# Mutating a nanobody against acetolactate synthase

The target is acetolactate synthase from a Planctomycetota bacterium, possibly a single domain of it.

Target sequence: MTMMHTITVVLDAQAATIQRLLGVVRRRGFELMRLDVSRTCSDGLFQARLRVRGSRRAETLIRQIANIVEVQQVALIQAASIRAA

Starting nanobody, numbered sequentially: EVQLQASGGGLVQAGGSLRLSCAASGSTSSIYAMAWYRQSPGKERELVAKSLNGGTYYADSVKGRFTISNDAAKNTVDLQMNSLKPEDTAVYYCNARIRGSLSTPVAAYPVWGQGTQVTVSS

Folding the sequences together gives this model.
Amino acid sequence: MTMMHTITVVLDAQAATIQRLLGVVRRRGFELMRLDVSRTCSDGLFQARLRVRGSRRAETLIRQIANIVEVQQVALIQAASIRAA
Amino acid sequence: EVQLQASGGGLVQAGGSLRLSCAASGSTSSIYAMAWYRQSPGKERELVAKSLNGGTYYADSVKGRFTISNDAAKNTVDLQMNSLKPEDTAVYYCNARIRGSLSTPVAAYPVWGQGTQVTVSS
């Protein structure tokens, strides 16, 4: 069953960190639908919000994201399946 | 709950060495990565060294001079800093990455220790 998921990630603001994050998303079979990234001053972090689509369990994706060297925090934002009548 | 206590900072002359230690207490079985970061005045915090999944990772500026090591029996992570330079002067922070339960929305989150000052004089 294909579902939409929203994932928030906090990661070190270093070269290629966003590329590495998106690589994990692709390798795990998820399609990126939206990416928002902002950078906070002084703490050296990116705040990222991803909307992804896929049929695999999102919990396995966020566990793989959690193993990225630069990742500080990853959370799955629980959302109901989006289906209109 | 995980708490981190960092120690070992101080003043040292250029070319000298220091060893930082970070002790974890509480629910330490949920820790899956430990790291050292540093922040100099007016600069962003940066990763210095990290121990994750049996591997070690270092910032380019410290490779060959700094070594991170774990002691799982004591729940500590140490940073051996050799050939110190004035540019290494910073507040050093221990960091742990905590694995969340599969049944919760948060898969991983950080815990930070209080900083310890390292000052390297020329």

Every structure and effect on binding described here is a computed estimate, and none has been measured.

## Step 1: Tyr57Met

The starting nanobody is the first template. Its Tyr57, in CDR2, rests against Val69 in a target loop. With methionine here, the modelled interface is essentially unchanged, and the template stays. Met57 still meets Val69, and the binder's Pro105 gains contact with target Leu76. A long nonpolar side chain can apparently stand in for the ring.

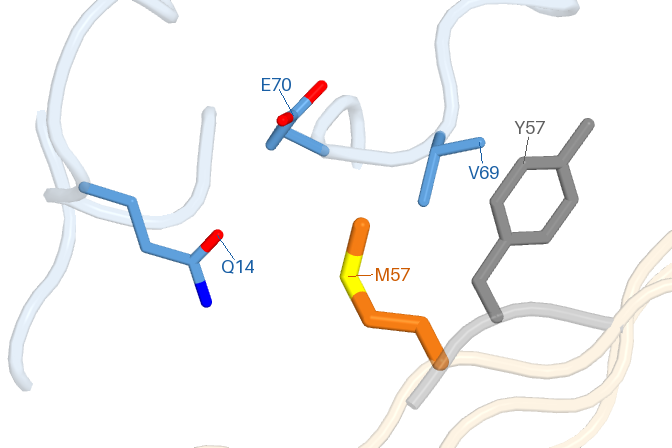
Tyr57Met near target Gln14, Val69 and Glu70, with the old side chain gray, the new one orange and target residues blue. These views use one predicted model apiece and draw its polar contacts as dashes; some don't hold up in repeat predictions, and the text doesn't count them.

## Step 2: Ile98Leu

Ile98, in CDR3, has no lasting contact with the target. Changing it to leucine improves the modelled interface, and this variant becomes the template. Leu98 makes no steady contact either, but the binder's Glu44, Pro105 and Ala108 now touch target Cys41, Leu76 and Ala66, respectively. The effect seems indirect, perhaps through a shift in how CDR3 sits.

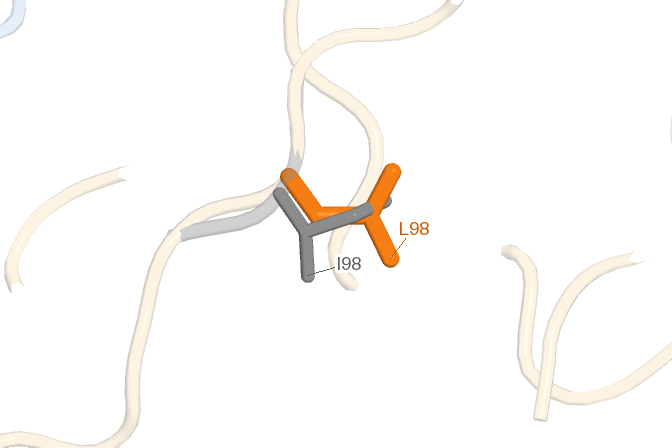
Ile98Leu, with no target residue near enough to draw.

## Step 3: Pro110Tyr

Pro110, in CDR3, lies against Gln73 on a target strand. Tyrosine makes the modelled interaction much weaker. The variant cannot be placed reliably on the target, possibly because a large aromatic group fits poorly where the compact proline ring sits.

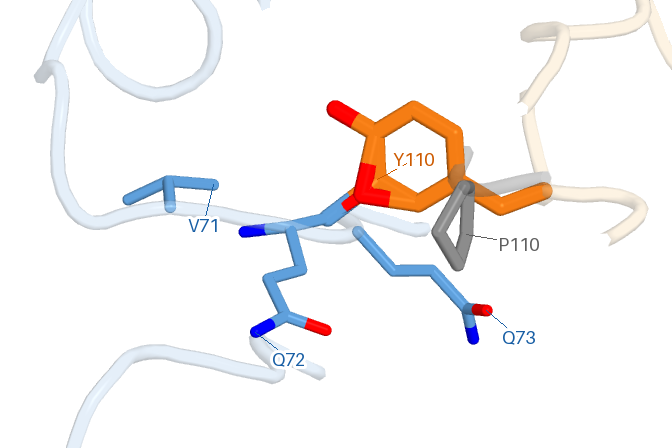
Pro110Tyr beside target Val71, Gln72 and Gln73.

## Step 4: Pro110Ala

The same proline, next to target Gln73, now becomes alanine. The modelled interface deteriorates, though less than with tyrosine. Ala110 touches Gln72 and forms a backbone hydrogen bond with it, but the binder's framework residues Glu44 and Arg45 lose contacts with target Cys41, Ser42 and Asp43. Since large and small replacements both suffer, proline's backbone rigidity probably matters.

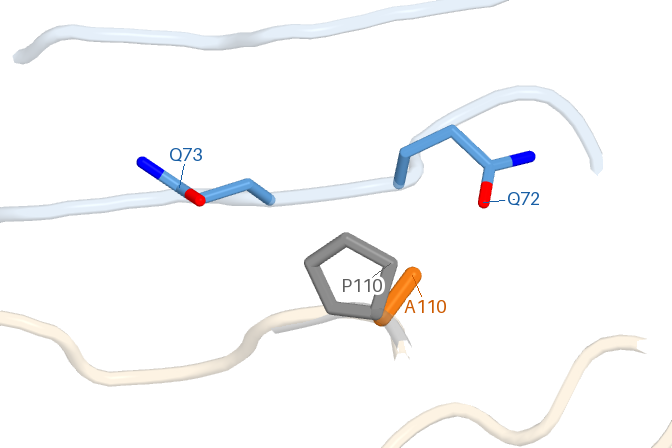
Pro110Ala beside target Gln72 and Gln73.

## Step 5: Arg97Trp

Arg97, in CDR3, hydrogen-bonds to the target backbone at Ala66, Ile68, Val69 and Val71, where a helix gives way to a loop. With tryptophan, the modelled interface deteriorates sharply. No trustworthy binding arrangement emerges; the rigid double ring may be too broad for a space occupied by a slender, flexible chain.

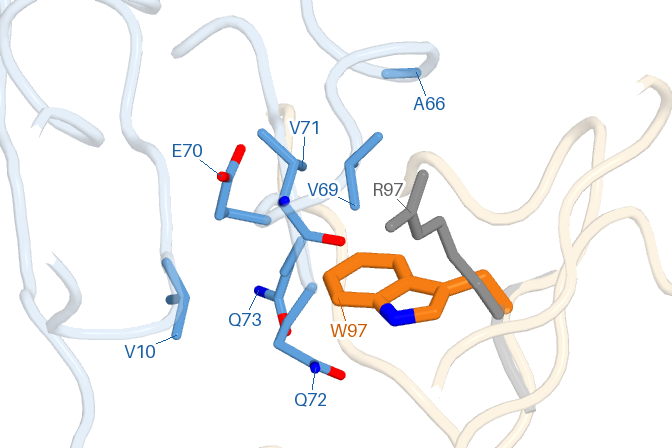
Arg97Trp, overlaid on the template's pose, near target Ala66, Val69, Val71 and Gln72.

## Step 6: Tyr32Trp

Tyr32, in CDR1, leans on Ala66 of the target helix and hydrogen-bonds to its backbone. Substituting tryptophan greatly weakens the modelled interaction and leaves the binder's placement uncertain. Tryptophan is aromatic too, but it is larger and probably cannot reproduce the hydrogen bond made by tyrosine's hydroxyl.

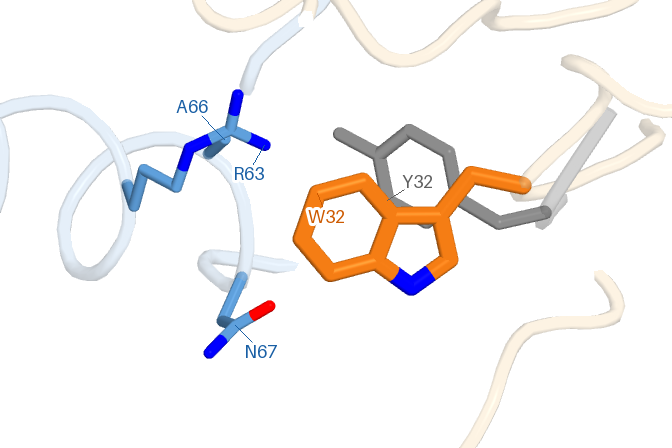
Tyr32Trp near target Arg63, Ala66 and Asn67.

## Step 7: Ala108Val

Ala108, in CDR3, touches target Ala66 and pairs backbone to backbone with Val74. Valine causes a large deterioration in the modelled interface. Val108 keeps both contacts and also presses against Val74, but the binder's Arg97 loses its hydrogen bonds to Ala66 and Ile68, and Pro105 leaves Leu76. New contacts from Glu44 to target Ser42 and Arg97 to Gln72 do not compensate. The added bulk seems to push CDR3 out of position.

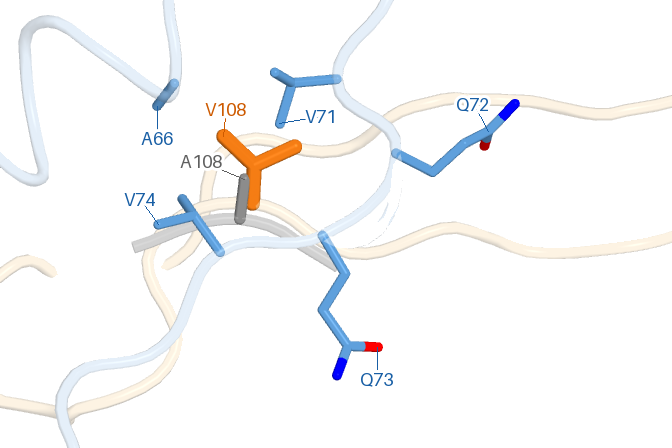
Ala108Val among target Ala66, Gln72 and Val74.

## Step 8: Tyr57Phe

This mutation removes the hydroxyl from the CDR2 ring that covers target Val69. The modelled interaction holds about steady, and the template keeps tyrosine. Phe57 maintains the contact, suggesting that nonpolar surface is what counts here.

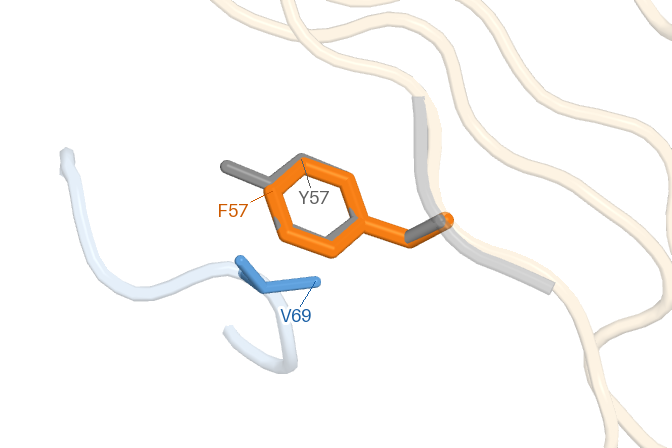
Tyr57Phe against target Val69.

## Step 9: Tyr32Val

Valine replaces the CDR1 tyrosine that touches and hydrogen-bonds to target Ala66. The modelled interaction becomes far weaker. Val32 has no stable contact, the binder's Arg97 loses its bond to Val69, and Ala108 parts from Ala66. Taken with the tryptophan result, this suggests that the site needs tyrosine's particular reach and hydroxyl.

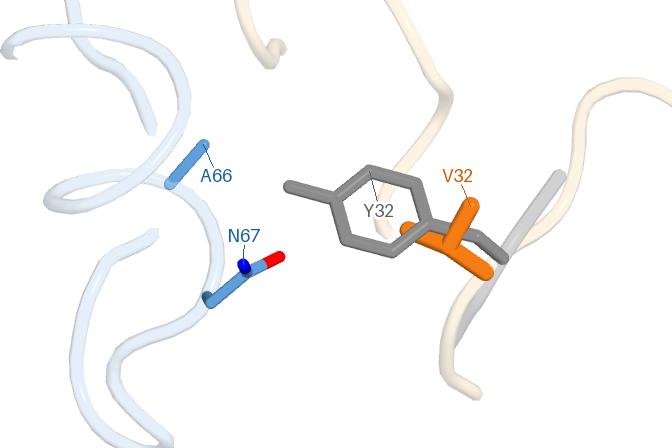
Tyr32Val near target Ala66 and Asn67.

## Step 10: Ala108Trp

Tryptophan takes the place of the CDR3 alanine lying by target Ala66 and Val74. The modelled interface deteriorates severely, and no dependable complex is predicted. A space that seems tight for valine is unlikely to admit the largest side chain.

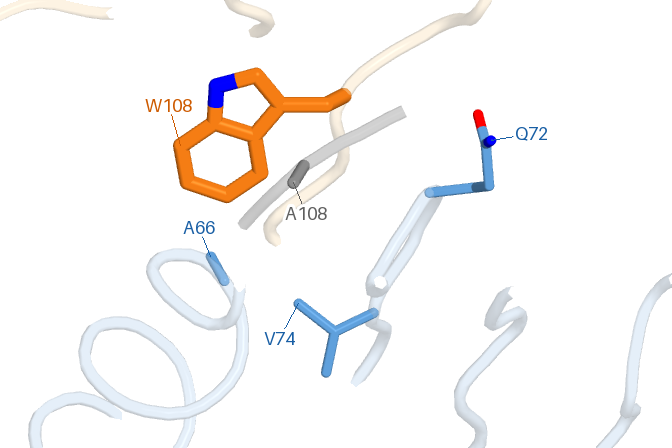
Ala108Trp among target Ala66, Gln72 and Val74.

## Step 11: Tyr57Ala

Here the binder's ring over target Val69 is trimmed to a methyl group. The result is a much weaker modelled interaction, with no clear docking position. Alanine is presumably too short to cover the valine as tyrosine, phenylalanine and methionine do.

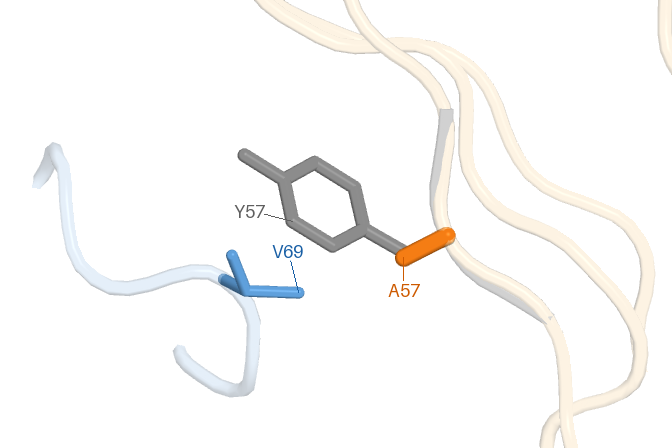
Tyr57Ala, overlaid on the template's pose, near target Val69.

## Step 12: Arg97Phe

The CDR3 arginine that bonds to the target backbone between Ala66 and Val71 becomes phenylalanine. The modelled interface deteriorates greatly. As with tryptophan, the binder's position is unresolved, which suggests that a broad, flat ring fits this spot badly.

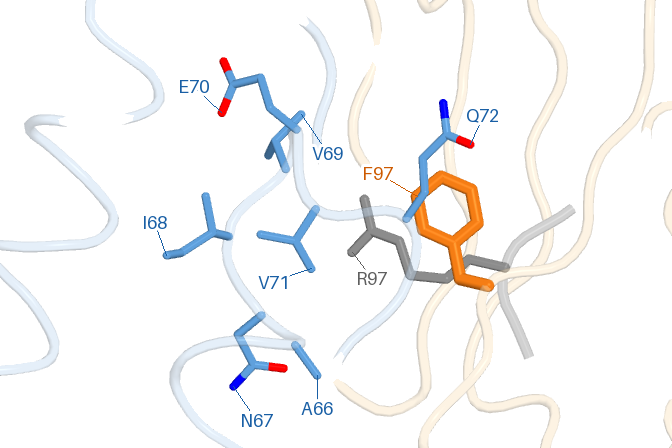
Arg97Phe beside the target segment from Ala66 to Gln72.

## Step 13: Tyr109Trp

Tyr109, in CDR3, only grazes target Gln72 and Gln73. On mutation to tryptophan, the modelled interaction gets far weaker and the predicted placement becomes unreliable. Such faint contacts do not explain the loss; the larger ring may disturb CDR3 itself.

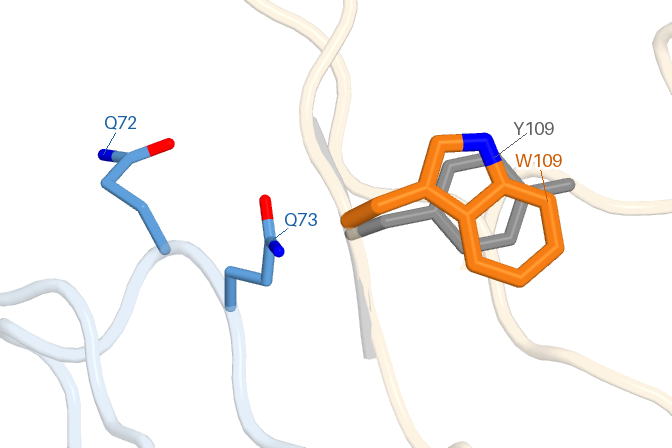
Tyr109Trp near target Gln72 and Gln73.

## Step 14: Tyr57Asp

Aspartate replaces the CDR2 tyrosine resting on target Val69. The modelled interface deteriorates drastically, leaving no credible bound arrangement. A short, charged side chain offers valine little nonpolar surface and is costly to shield from water, which likely accounts for the result.

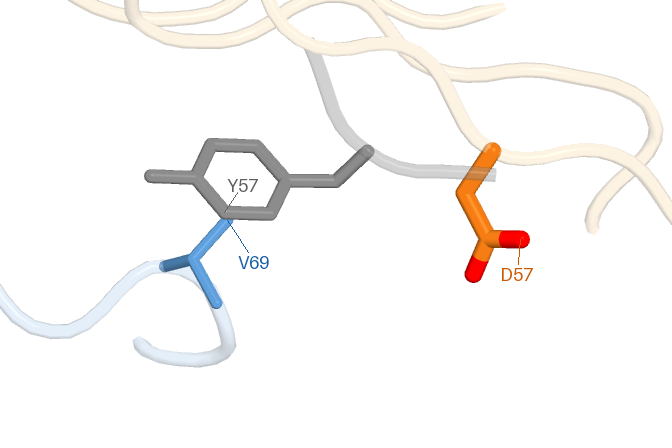
Tyr57Asp near target Val69.

## Step 15: Ala108His

Histidine is introduced at the CDR3 alanine that touches target Ala66 and pairs with Val74. The modelled interaction weakens greatly, and the complex cannot be predicted with confidence. Branched, aromatic and polar replacements have all fared badly here, pointing to size as the limit.

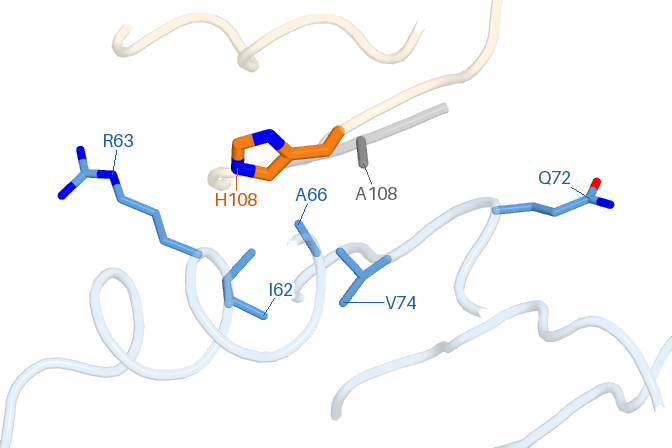
Ala108His among target Ile62, Ala66 and Val74.

## Step 16: Pro105Arg

Pro105, in CDR3, pairs through its backbone with Leu76 on the target strand and touches both Leu76 and Gln78. With arginine the modelled interaction gets stronger, and the mutation joins Ile98Leu in the template. Arg105 keeps those contacts and adds hydrogen bonds to Gln78 and the Leu76 backbone. Elsewhere, the binder's Leu102 reaches target Glu59, while its Lys50 loses a salt bridge to Asp12. Arginine probably suits this spot because its long stem preserves the packing while it supplies hydrogen bond donors that proline lacks.

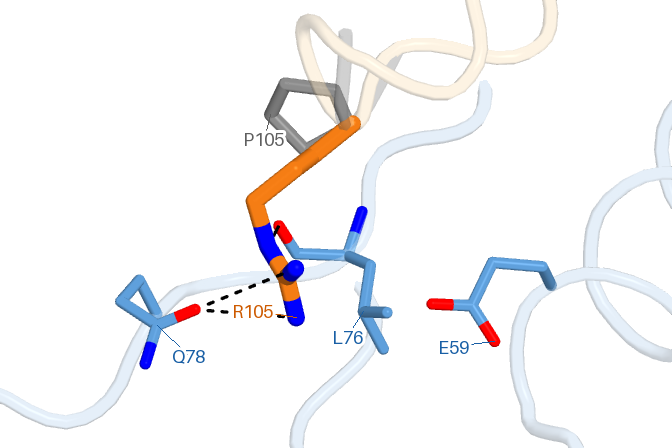
Pro105Arg near target Glu59, Leu76 and Gln78.

## Step 17: Leu102Trp

Leu102, in CDR3, sits against Glu59 and Ile62 of the target helix. Tryptophan leaves the modelled interface much as it was, so leucine stays. Trp102 extends the contact to Arg63, but the binder's Ala108 loses touch with Ala66. There appears to be room for bulk here, with no net benefit.

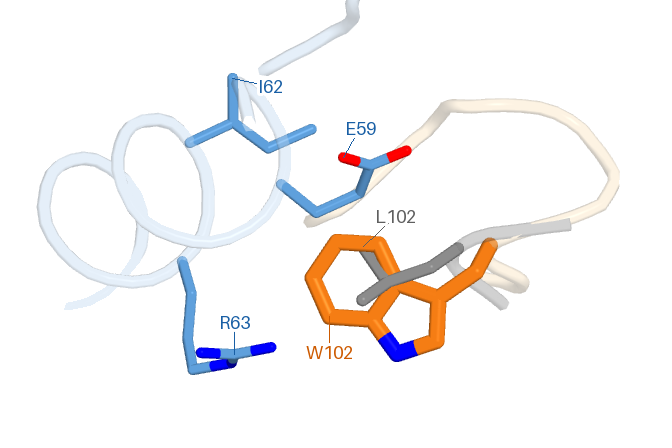
Leu102Trp against target Glu59, Ile62 and Arg63.

## Step 18: Arg97Ile

Isoleucine replaces the CDR3 arginine and its hydrogen bonds to the backbone of target Ala66, Ile68, Val69 and Val71. The modelled interaction is about as strong as before, and the template retains arginine. Those bonds vanish and the binder's Ala108 leaves Ala66, but Ile97 and the binder's Trp112 both settle against target Gln72. Packing can apparently substitute for the bonds, so the aromatic variants more likely suffer from their shape than from the loss of arginine.

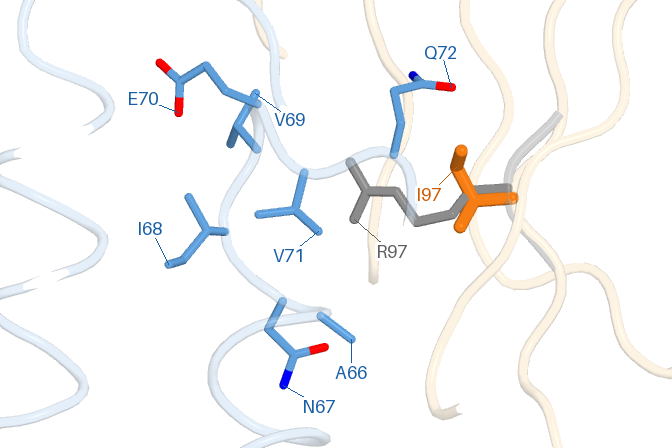
Arg97Ile beside the target segment from Ala66 to Gln72.

## What this target wants from a binder

The best design is Ile98Leu/Pro105Arg. Its modelled interface is greatly improved over the start, although the predicted structure carries only moderate confidence.

Final sequence: EVQLQASGGGLVQAGGSLRLSCAASGSTSSIYAMAWYRQSPGKERELVAKSLNGGTYYADSVKGRFTISNDAAKNTVDLQMNSLKPEDTAVYYCNARLRGSLSTRVAAYPVWGQGTQVTVSS

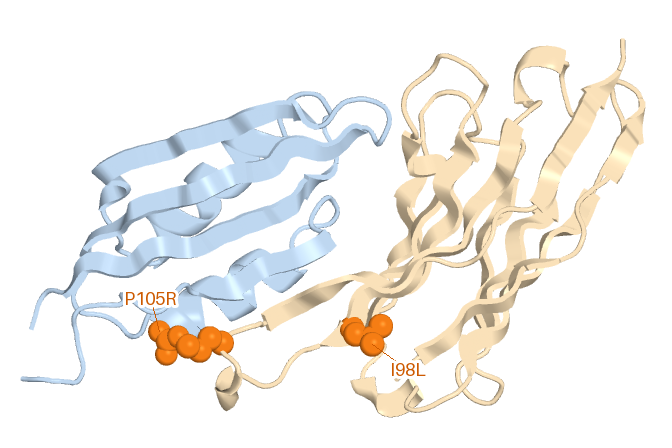
The final complex, with the target pale blue, the binder pale orange and the Ile98Leu/Pro105Arg side chains as orange spheres.

The predictions favor a CDR3 that runs along the target strand, with binder residues 105, 107 and 108 pairing with the backbone of Leu76 and Val74. They prefer arginine at 105, alanine at 108, tyrosine at 109, proline at 110 and, apparently indirectly, leucine at 98.

Against the target helix, they favor tyrosine at binder position 32 and accept leucine or tryptophan at 102. Position 97 takes hydrogen-bonding arginine or aliphatic isoleucine. Target Val69 calls for a sizeable hydrophobic partner at 57: tyrosine, phenylalanine or methionine. The binder's Tyr37, Gln39, Glu44, Arg45, Lys50, Leu52 and Asn95 also make contacts, but their requirements are untested.

The changes to avoid, by these predictions, are added bulk at 108, aromatic rings at 97, tryptophan at 109, short or charged residues like alanine and aspartate at 57, and replacement of Tyr32 or Pro110.